# Comparing antibody variants against zebrafish OTU1

The starting design is an antibody Fv that sits across a loop and neighbouring helices of its target, the OTU domain of the zebrafish ubiquitin thioesterase OTU1. Every structure and change in binding described here is computed, not measured.

Starting design: VH: QVQLVQSGAEVKKPGASVKVSCKGSGYTFDTHSIHWVRQAPGQRLEWIGEIDPDDGDTRYNQKFKGRVTLTVDISASTAYMELSSLRSEDTAVYYCARLIKRRIAPGIWGQGTLVTVSS VL: DVVMTQSPLSLPVTPGEPASISCRSSQSLLNSNGFLLLNWYLQKPGQSPQLLIYGVSIRRSGVPDRFSGSGSGTDFTLKISRVEAEDVGVYYCMQTLQRPYTFGQGTKVEIK

Target: VERRVVPADNSCLFTSVNYVMEGGVYDPACASEMRGLIAQIVASDPTAYSEAVLGKTNEEYCTWIRRDDTWGGAIEVSILSKFYQCEICVVDTQTVRVDRFGEDAGYTKRVLLIYDGIHYDPLQKV

In silico complex, binder last:
């Protein structure tokens, strides 16, 4: 695999996921759409996405994630894995670990991201 | 820019075959299936089938099974649809499309290829 | 096959007024992960279909927020809060839950 650098902005998780899901295309316009998708899913299940899970109320989280200056994390990766029906593997250089989202769901496809504690980039199979 | 570009219009006689091409650019071609959809004049859109360029796996709408063949040339980033034993009711615009959000919905469409079948 | 039924089939509107299009599927469009695979397209005269909304309610990037989708189970609605001249064309709902993928009959929206 080969690292493909996306702009280091507040939306790099979303643009990195879109990159690996859409045929190797960096598309910054997708971030707002994906944040909206996340907010919609979170709002639809307040029992699963409770204040205990989110660290803020469900409504506050939905407003928060829609802002273009907030960072996505594990909650968002988990939601996106389920949405795309695809295992997402995050290679964490800080912990020297690979976090696998959706590994037990029987998905037949897998995509990889690399994460350094603040920035996400896609990993492209070469 | 991600796009699909199709071959030009065709005029055919009943009983003949037509082969429509669909060239993809701006993305890694073998990462997404190519779907084919047609629209006869005044009619709804109708899904014909799909081909996965990665393994050549095909799915066909049973309505067209036996008359349609989908193929791909990965080195040319091009998919093909061949429809045989043409009838006048096959007159339609034929589209290729690629799904978006991995495989949620056709979101990238070719410009369409008009196939006219007349005696 | 999943049958998709749209109403109305023709919808003349005055610019600036709202429009609402209904789509019904013959079976639930819910996938194994809890998402509804119902999509909306606009086909403007002489053009390829344009995806507006996927997954019932998610607007594709670049689609104006006057378009919204809703629904559950087998009943779905596309709303245009204020119709503009550029919104004329034929609207289709489409399911991508199972093969063959199927479209509704279309709803022709036109300025009266």
């Amino acid at each position: 695999v080969e690292r493909r650098v996306v702009p280091a902005d507040n939306s790099c998780l979303f643009t990195s996921v879109n990159y690996v899901m859409e045929g190797g295309v960096y598309d910054p316009a997708c971030a707002s759409e994906m944040r909206g998708l996340i907010a919609q899913i979170v709002a639809s299940d307040p029992t699963a996405y409770s204040e205990a899970v989110l660290g803020k109320t469900n409504e506050e989280y939905c407003t928060w994630i829609r802002r273009d200056d907030t960072w996505g994390g594990a909650i968002e990766v988990s939601i996106l894995s389920k949405f795309y029906q695809c295992e997402i593997c995050v290679v964490d250089t800080q912990t020297v670990r690979v976090d696998r989202f959706g590994e037990d769901a029987g998905y037949t496809k897998r995509v990889l991201l690399i994460y350094d504690g603040i920035h996400y980039d896609p990993l492209q199979k070469v | 820019q991600v796009q699909l570009v199709q071959s030009g219009a065709e005029v055919k006689k009943p009983g003949a075959s037509v082969k429509v091409s669909c060239k993809g650019s701006g993305y890694t071609f073998d990462t997404h299936s190519i779907h084919w959809v047609r629209q006869a004049p005044g009619q709804r859109l109708e899904w014909i089938g799909e081909i996965d360029p990665d393994d050549g796996d095909t799915r066909y709408n049973q309505k067209f099974k036996g008359r349609v063949t989908l193929t791909v040339d990965i080195s040319a980033s091009t998919a093909y649809m061949e429809l045989s034993s043409l009838r006048s009711e096959d007159t339609a615009v034929y589209y290729c499309a690629r799904l978006i959000k991995r495989r949620i919905a056709p979101g990238i469409w070719g410009q369409g290829t008009l196939v006219t079948v007349s005696s | 096959d999943v049958v998709m039924t749209q109403s109305p089939l023709s919808l003349p509107v005055t610019p600036g007024e709202p429009a609402s299009i209904s789509c019904r599927s013959s079976q639930s469009l819910l996938n194994s992960n809890g998402f509804l695979l119902l999509n909306w397209y606009l086909q403007k005269p002489g053009q390829s279909p344009q995806l507006l909304i996927y997954g019932v309610s998610i607007r594709r990037s670049g689609v104006p927020d006057r378009f919204s989708g809703s629904g559950s189970g087998t009943d779905f609605t596309l709303k245009i809060s204020r119709v503009e001249a550029e919104d004329v064309g034929v609207y289709y709902c489409m399911q991508t839950l199972q093969r063959p993928y199927t479209f509704g009959q279309g709803t022709k929206v036109e300025i009266k």

Residues are numbered sequentially along each chain. Heavy-chain CDR-H1 lies along the target loop at Glu22 and Gly23. CDR-H3 forms salt bridges with target Glu22 and Glu33 and rests against Phe83 and Tyr84. Light-chain CDR-L1 covers target Ile41, Lys82 and Phe83, while CDR-L2 follows the helical stretch from target Ala29 to Gln40.

Each candidate is made from, and compared with, the best design so far, called the baseline.

## Candidate 1

Q: Does light-chain Asn33→Val cost any predicted binding?

A: No, predicted binding holds, and the baseline stays. In CDR-L1, Asn33 hydrogen-bonds to target Tyr107 and the Lys82 backbone. Valine gives up those bonds and lies against target Ile41, Lys82 and Phe83, plausibly an even trade of polar for nonpolar contact.

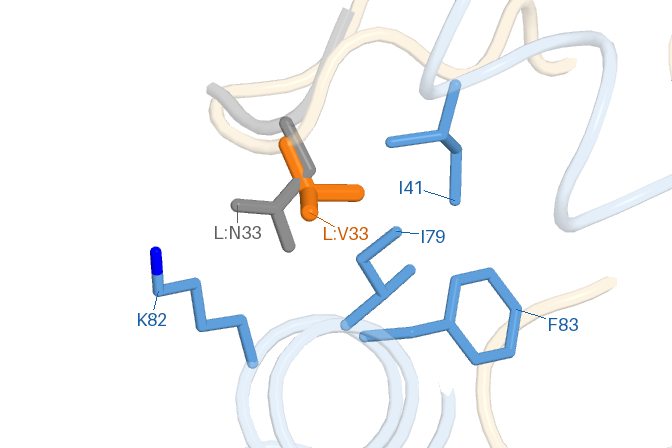
Light-chain Asn33→Val, with the old side chain gray, the new one orange, and target Ile41, Ile79, Lys82 and Phe83 blue. Only one of the repeated predictions is pictured each time, with dashes for its possible hydrogen bonds; some don't hold up in repeat predictions, and the text doesn't count them.

## Candidate 2

Q: Do light-chain Ser57→Gln and Arg59→Tyr improve modelled binding?

A: No, it worsens, and neither swap is kept. In CDR-L2, Gln57 loses serine's hydrogen bond to target Gln40, while position 59 only grazes target Glu33 with either side chain. Heavy-chain contacts also rearrange, so the loss cannot be assigned to one swap or bond.

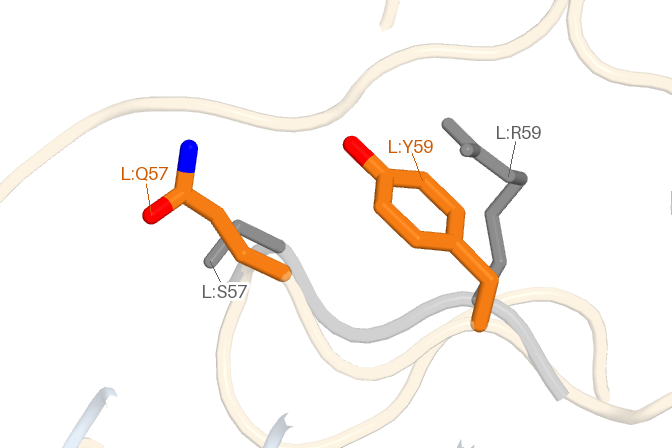
Light-chain Ser57→Gln and Arg59→Tyr, with no target residue close enough to draw.

## Candidate 3

Q: What is the likely effect of light-chain Thr96→Ser?

A: A loss in predicted binding, so threonine stays. Neither residue at this CDR-L3 position contacts the target steadily, so direct contacts do not explain the result. Heavy-chain Arg102 loses contact with target Cys86 and Lys109, which may reflect an indirect effect.

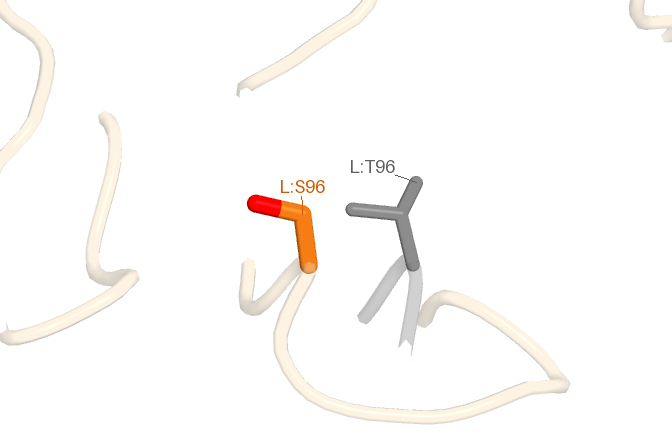
Light-chain Thr96→Ser, with no target residue within drawing range.

## Candidate 4

Q: Should a variant with heavy-chain Ile100→Tyr and Arg102→His be expected to bind worse than the baseline?

A: No, about the same, and it is not adopted. In CDR-H3, Ile100 only brushes target Glu22, whereas tyrosine hydrogen-bonds to target Glu33. His102 keeps the backbone bond to target Glu22 but lacks arginine's reach to Cys86 and Lys109. The pose shifts, and CDR-H1 loses contacts with target Gly23, so gains and losses may cancel.

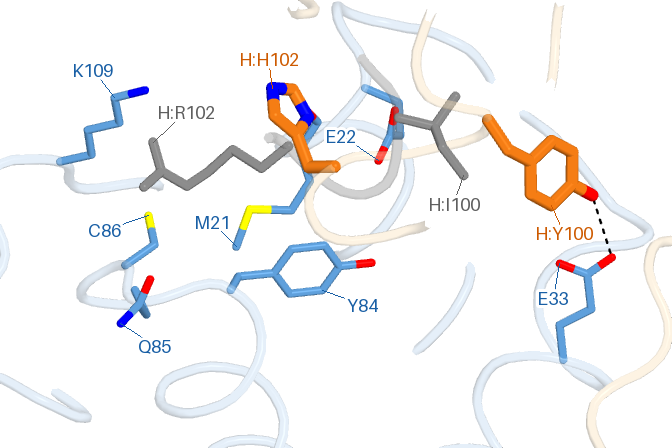
Heavy-chain Ile100→Tyr and Arg102→His among target residues including Met21, Glu22, Glu33 and Tyr84.

## Candidate 5

Q: Should heavy-chain Arg102→Leu count as a gain-of-binding swap?

A: No, it is predicted to be neutral, and arginine stays. Leucine drops the hydrogen bonds to the target backbone at Tyr84 and Gln85, but keeps the backbone bond to target Glu22 and still touches Met21, Cys86 and Lys109. The positive charge appears dispensable in this baseline.

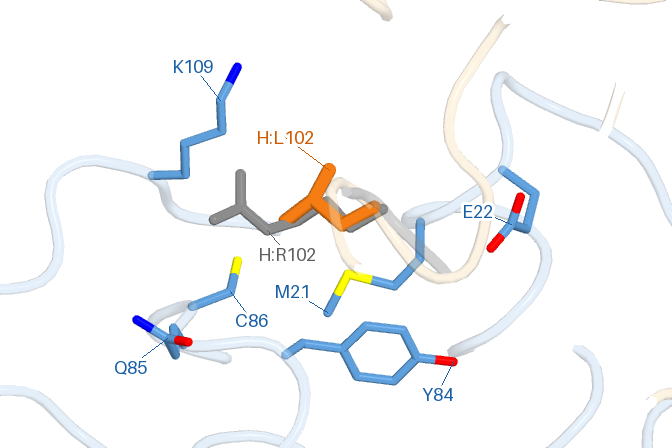
Heavy-chain Arg102→Leu beside target Met21, Glu22, Tyr84, Gln85, Cys86 and Lys109.

## Candidate 6

Q: Do heavy-chain Tyr27→His and light-chain Ser57→Ala cost any binding?

A: Yes, predicted binding falls, and both are dropped. In CDR-H1, His27 trades tyrosine's contact with target Gly23 for contacts with Glu22 and Val25, and neighbouring heavy-chain Thr28 loses its hydrogen bonds to Gly23. Light-chain Ala57 lacks the hydroxyl that bonds to target Gln40. The disturbed loop pairing may matter, but neither swap is tested alone.

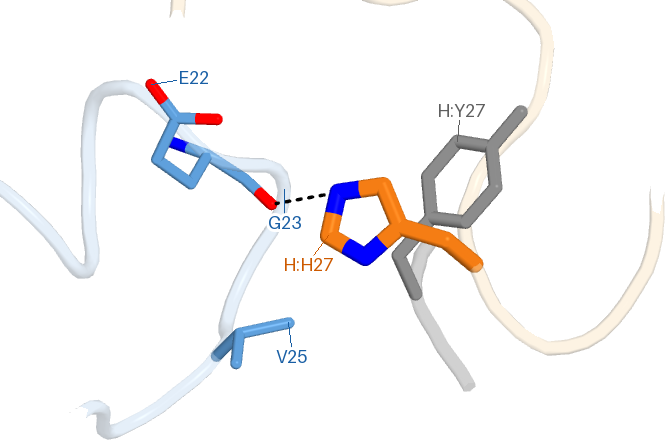
Heavy-chain Tyr27→His beside target Glu22, Gly23 and Val25.

## Candidate 7

Q: Do heavy-chain Thr28→Asp, Ile100→Val and Ile104→Gln, with light-chain Phe35→Val, make the antibody bind better?

A: Yes, predicted binding rises, and all four enter the baseline. Heavy-chain Asp28 keeps the backbone pairing with target Gly23 and adds a hydrogen bond to target Gln124, whose amide suits a carboxylate. Heavy-chain Val100 still skims target Glu22, and heavy-chain Gln104 still meets target Phe83. Light-chain Val35 keeps Phe83 but loses target Ile41. The new bond is a plausible contributor, though the credit belongs to the set.

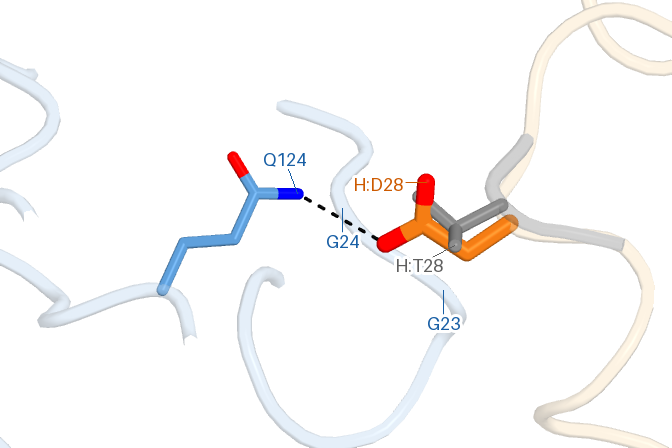
Heavy-chain Thr28→Asp beside target Gly23, Gly24 and Gln124.

## Candidate 8

Q: What is heavy-chain Arg98→Asn likely to do?

A: No real change in binding is predicted, so arginine remains. Its salt bridge from CDR-H3 to target Glu22 disappears, and the shorter asparagine finds no lasting partner. Other heavy-chain residues also hold Glu22, which may make this bridge expendable.

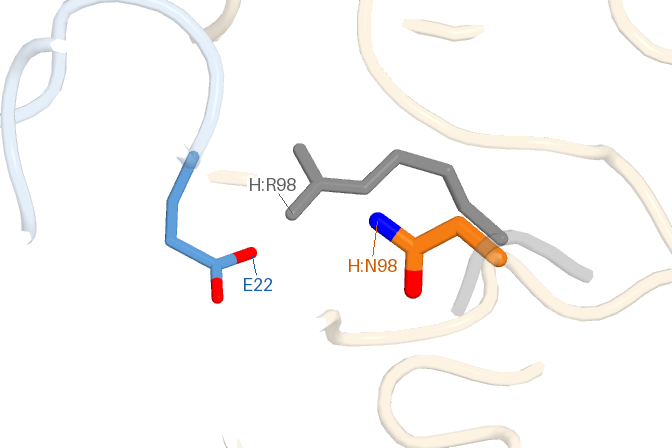
Heavy-chain Arg98→Asn beside target Glu22.

## Candidate 9

Q: Should we expect weaker binding from heavy-chain His32→Tyr, Val100→His and Gln104→Gly, with light-chain Ser61→Tyr?

A: Yes, far weaker in the prediction, and none is kept. Heavy-chain Tyr32 still bonds to target Glu22 and His100 gains a bond to target Glu33, but heavy-chain Gly104 has no side chain to lay against target Phe83. In CDR-L2, bulky Tyr61 loses serine's bond to the target Ala29 backbone. The pose shifts, and heavy-chain Asp28 parts from target Gly23. Any of these losses could contribute.

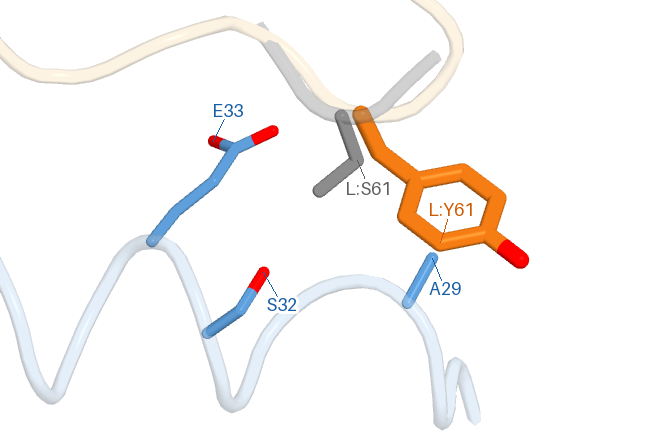
Light-chain Ser61→Tyr beside target Ala29, Ser32 and Glu33.

## Candidate 10

Q: Do heavy-chain Asp28→Thr, His32→Arg and Gln104→Val, with light-chain Val35→Ile, make a gain-of-binding variant?

A: No, a large loss is predicted, and the baseline stands. On the heavy chain, Thr28 loses the bonds to target Gly23 and Gln124, and Val104 scarcely reaches target Phe83. Heavy-chain Arg32 gains a salt bridge to target Glu22 as Arg98 loses its own. Light-chain Ile35 adds contact with target Leu37 and Ile41, apparently too little to compensate in the shifted pose.

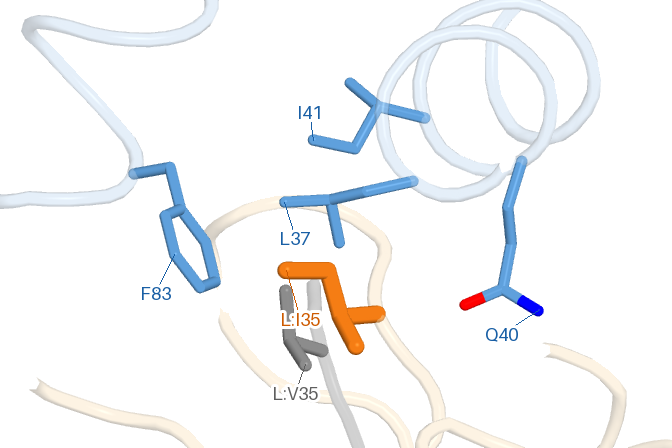
Light-chain Val35→Ile beside target Leu37, Gln40, Ile41 and Phe83.

## Candidate 11

Q: Is there a cost to heavy-chain Tyr27→Thr, Asp28→Asn, Val100→Tyr and Gln104→Met?

A: Yes, modelled binding drops, and the set is discarded. Thr27 loses tyrosine's contact with target Gly23. Asn28 bonds to the target Glu22 backbone in place of Gly23 and Gln124. Tyr100 gains a bond to target Glu33, and Met104 stays against target Phe83. A loosened CDR-H1 is one reasonable reading, though the swaps cannot be separated.

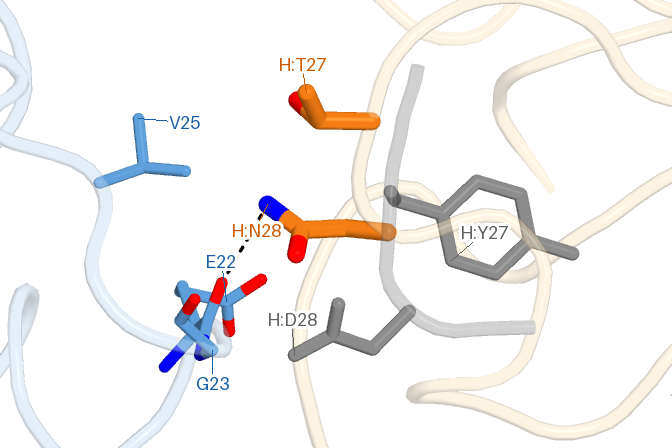
Heavy-chain Tyr27→Thr and Asp28→Asn beside target Glu22, Gly23 and Val25.

## Candidate 12

Q: Does heavy-chain His32→Asn improve binding?

A: Yes, predicted binding rises slightly, and the swap joins the baseline. Asparagine keeps the hydrogen bond to target Glu22 without a ring pressing against it. Heavy-chain Thr31 and Arg98 gain contacts with Glu22, and heavy-chain Asp52 gains a salt bridge to target Lys109. The smaller side chain may let its neighbours settle closer.

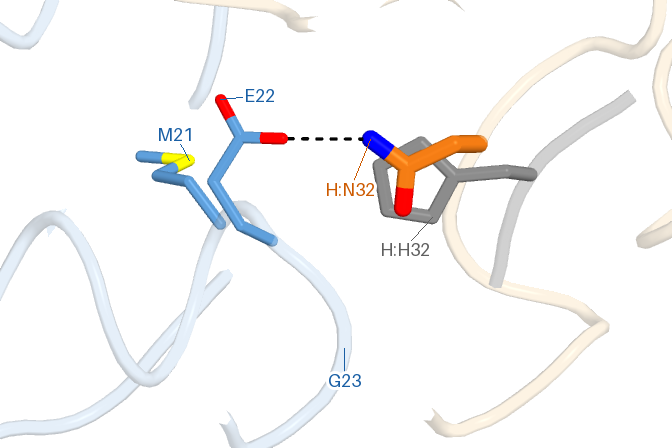
Heavy-chain His32→Asn beside target Met21, Glu22 and Gly23.

## Candidate 13

Q: What is the likely effect of light-chain Asn33→Val on this baseline?

A: Little change in predicted binding, so it is not adopted. Here asparagine merely rests against target Lys82, and valine adds target Phe83. That nonpolar gain may be too small to matter, or offset by losses such as the bond from light-chain Gly55 to target Gln40.

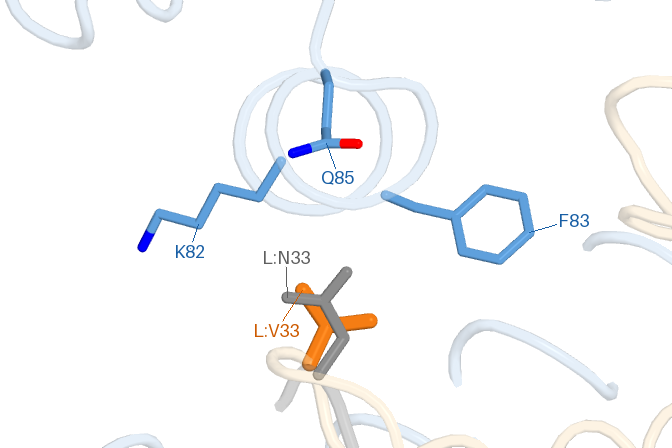
Light-chain Asn33→Val beside target Lys82, Phe83 and Gln85.

## Candidate 14

Q: Should light-chain Ser57→Ile bind worse than the baseline?

A: No, it is expected to bind about equally, and serine stays. Isoleucine loses the hydrogen bond to target Gln40 and makes only glancing contact with it. That bond therefore seems inessential here, and its loss alone is a doubtful explanation for candidates 2 and 6.

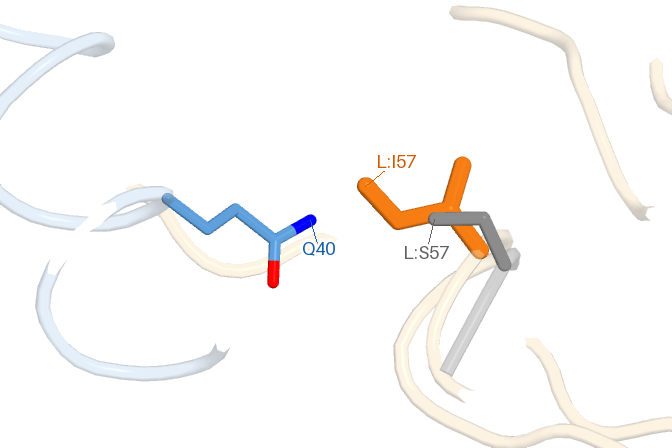
Light-chain Ser57→Ile beside target Gln40.

## Candidate 15

Q: Should heavy-chain Asn32→His and Lys101→Leu, with light-chain Leu37→Gly and Tyr101→Lys, count as a gain?

A: No, predicted binding falls sharply, and all are dropped. Heavy-chain His32 bonds to the target Met21 backbone instead of Glu22. Heavy-chain Leu101 keeps its backbone bond to target Glu22 but exchanges lysine's contacts with target Met21 and Tyr84 for Phe83. Neither light-chain position contacts the target steadily before or after, though they may support the binding loops. No single cause is isolated.

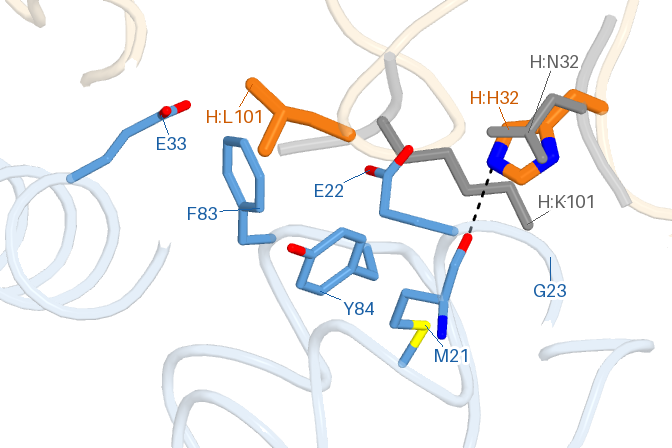
Heavy-chain Asn32→His and Lys101→Leu among target residues including Met21, Glu22, Phe83 and Tyr84.

## Candidate 16

Q: Do heavy-chain Arg103→Gln and light-chain Asn33→Val cost any binding?

A: No, predicted binding improves slightly, and both are kept. Light-chain Val33 again adds target Phe83 to its contact with Lys82. In CDR-H3, Gln103 gives up a salt bridge with target Glu33, while heavy-chain Arg102 settles against that glutamate. Valine alone is neutral on this baseline, which points to Gln103, at least in this pairing. It may ease competition between adjacent arginines for the same acid.

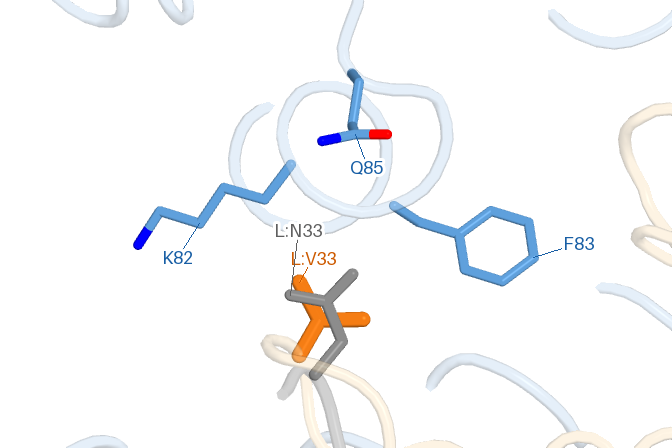
Light-chain Asn33→Val with target Lys82, Phe83 and Gln85.

## The best design and what the target wants

Candidate 16 is the best overall, with a confidently modelled interface and far better predicted binding than the start. It carries heavy-chain Thr28→Asp, His32→Asn, Ile100→Val, Arg103→Gln and Ile104→Gln, plus light-chain Asn33→Val and Phe35→Val.

Final design: VH: QVQLVQSGAEVKKPGASVKVSCKGSGYDFDTNSIHWVRQAPGQRLEWIGEIDPDDGDTRYNQKFKGRVTLTVDISASTAYMELSSLRSEDTAVYYCARLVKRQQAPGIWGQGTLVTVSS VL: DVVMTQSPLSLPVTPGEPASISCRSSQSLLNSVGVLLLNWYLQKPGQSPQLLIYGVSIRRSGVPDRFSGSGSGTDFTLKISRVEAEDVGVYYCMQTLQRPYTFGQGTKVEIK

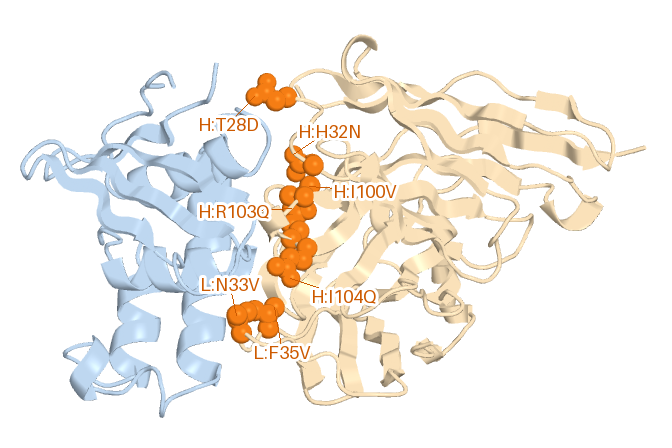
The whole final complex, with the target pale blue, the binder pale orange and side chains that differ from the start as orange spheres.

The predictions favor a close polar fit to the target loop at Glu22 and Gly23. On the heavy chain, that means aromatic Tyr27 against the loop, Asp28 pairing backbones with it and reaching target Gln124, and a compact hydrogen-bonding residue such as Asn32.

In the favored CDR-H3, Lys101 lies against target Met21 and Tyr84, Arg102 pairs with target Asp27 and Glu33 beside a neutral position 103, and Gln104 is long enough to reach target Phe83. Acidic heavy-chain Asp52 and Asp54 meet target Lys109. Light-chain valines at 33 and 35 cover the nonpolar patch around target Phe83, while light-chain Tyr54 and Ser61 offer hydroxyls to target Glu33. Several of these roles rest on modelled contacts alone.

Single swaps at heavy-chain 98 and 102 and light-chain 57 are tolerated where tested, so a salt bridge or hydrogen bond need not be essential. The predictions disfavor light-chain Thr96→Ser, despite its lack of steady target contact. They also disfavor combinations that put tyrosine or arginine at heavy-chain 32 while shortening 104, replace heavy-chain Tyr27, or replace heavy-chain Lys101 together with light-chain Leu37 and Tyr101.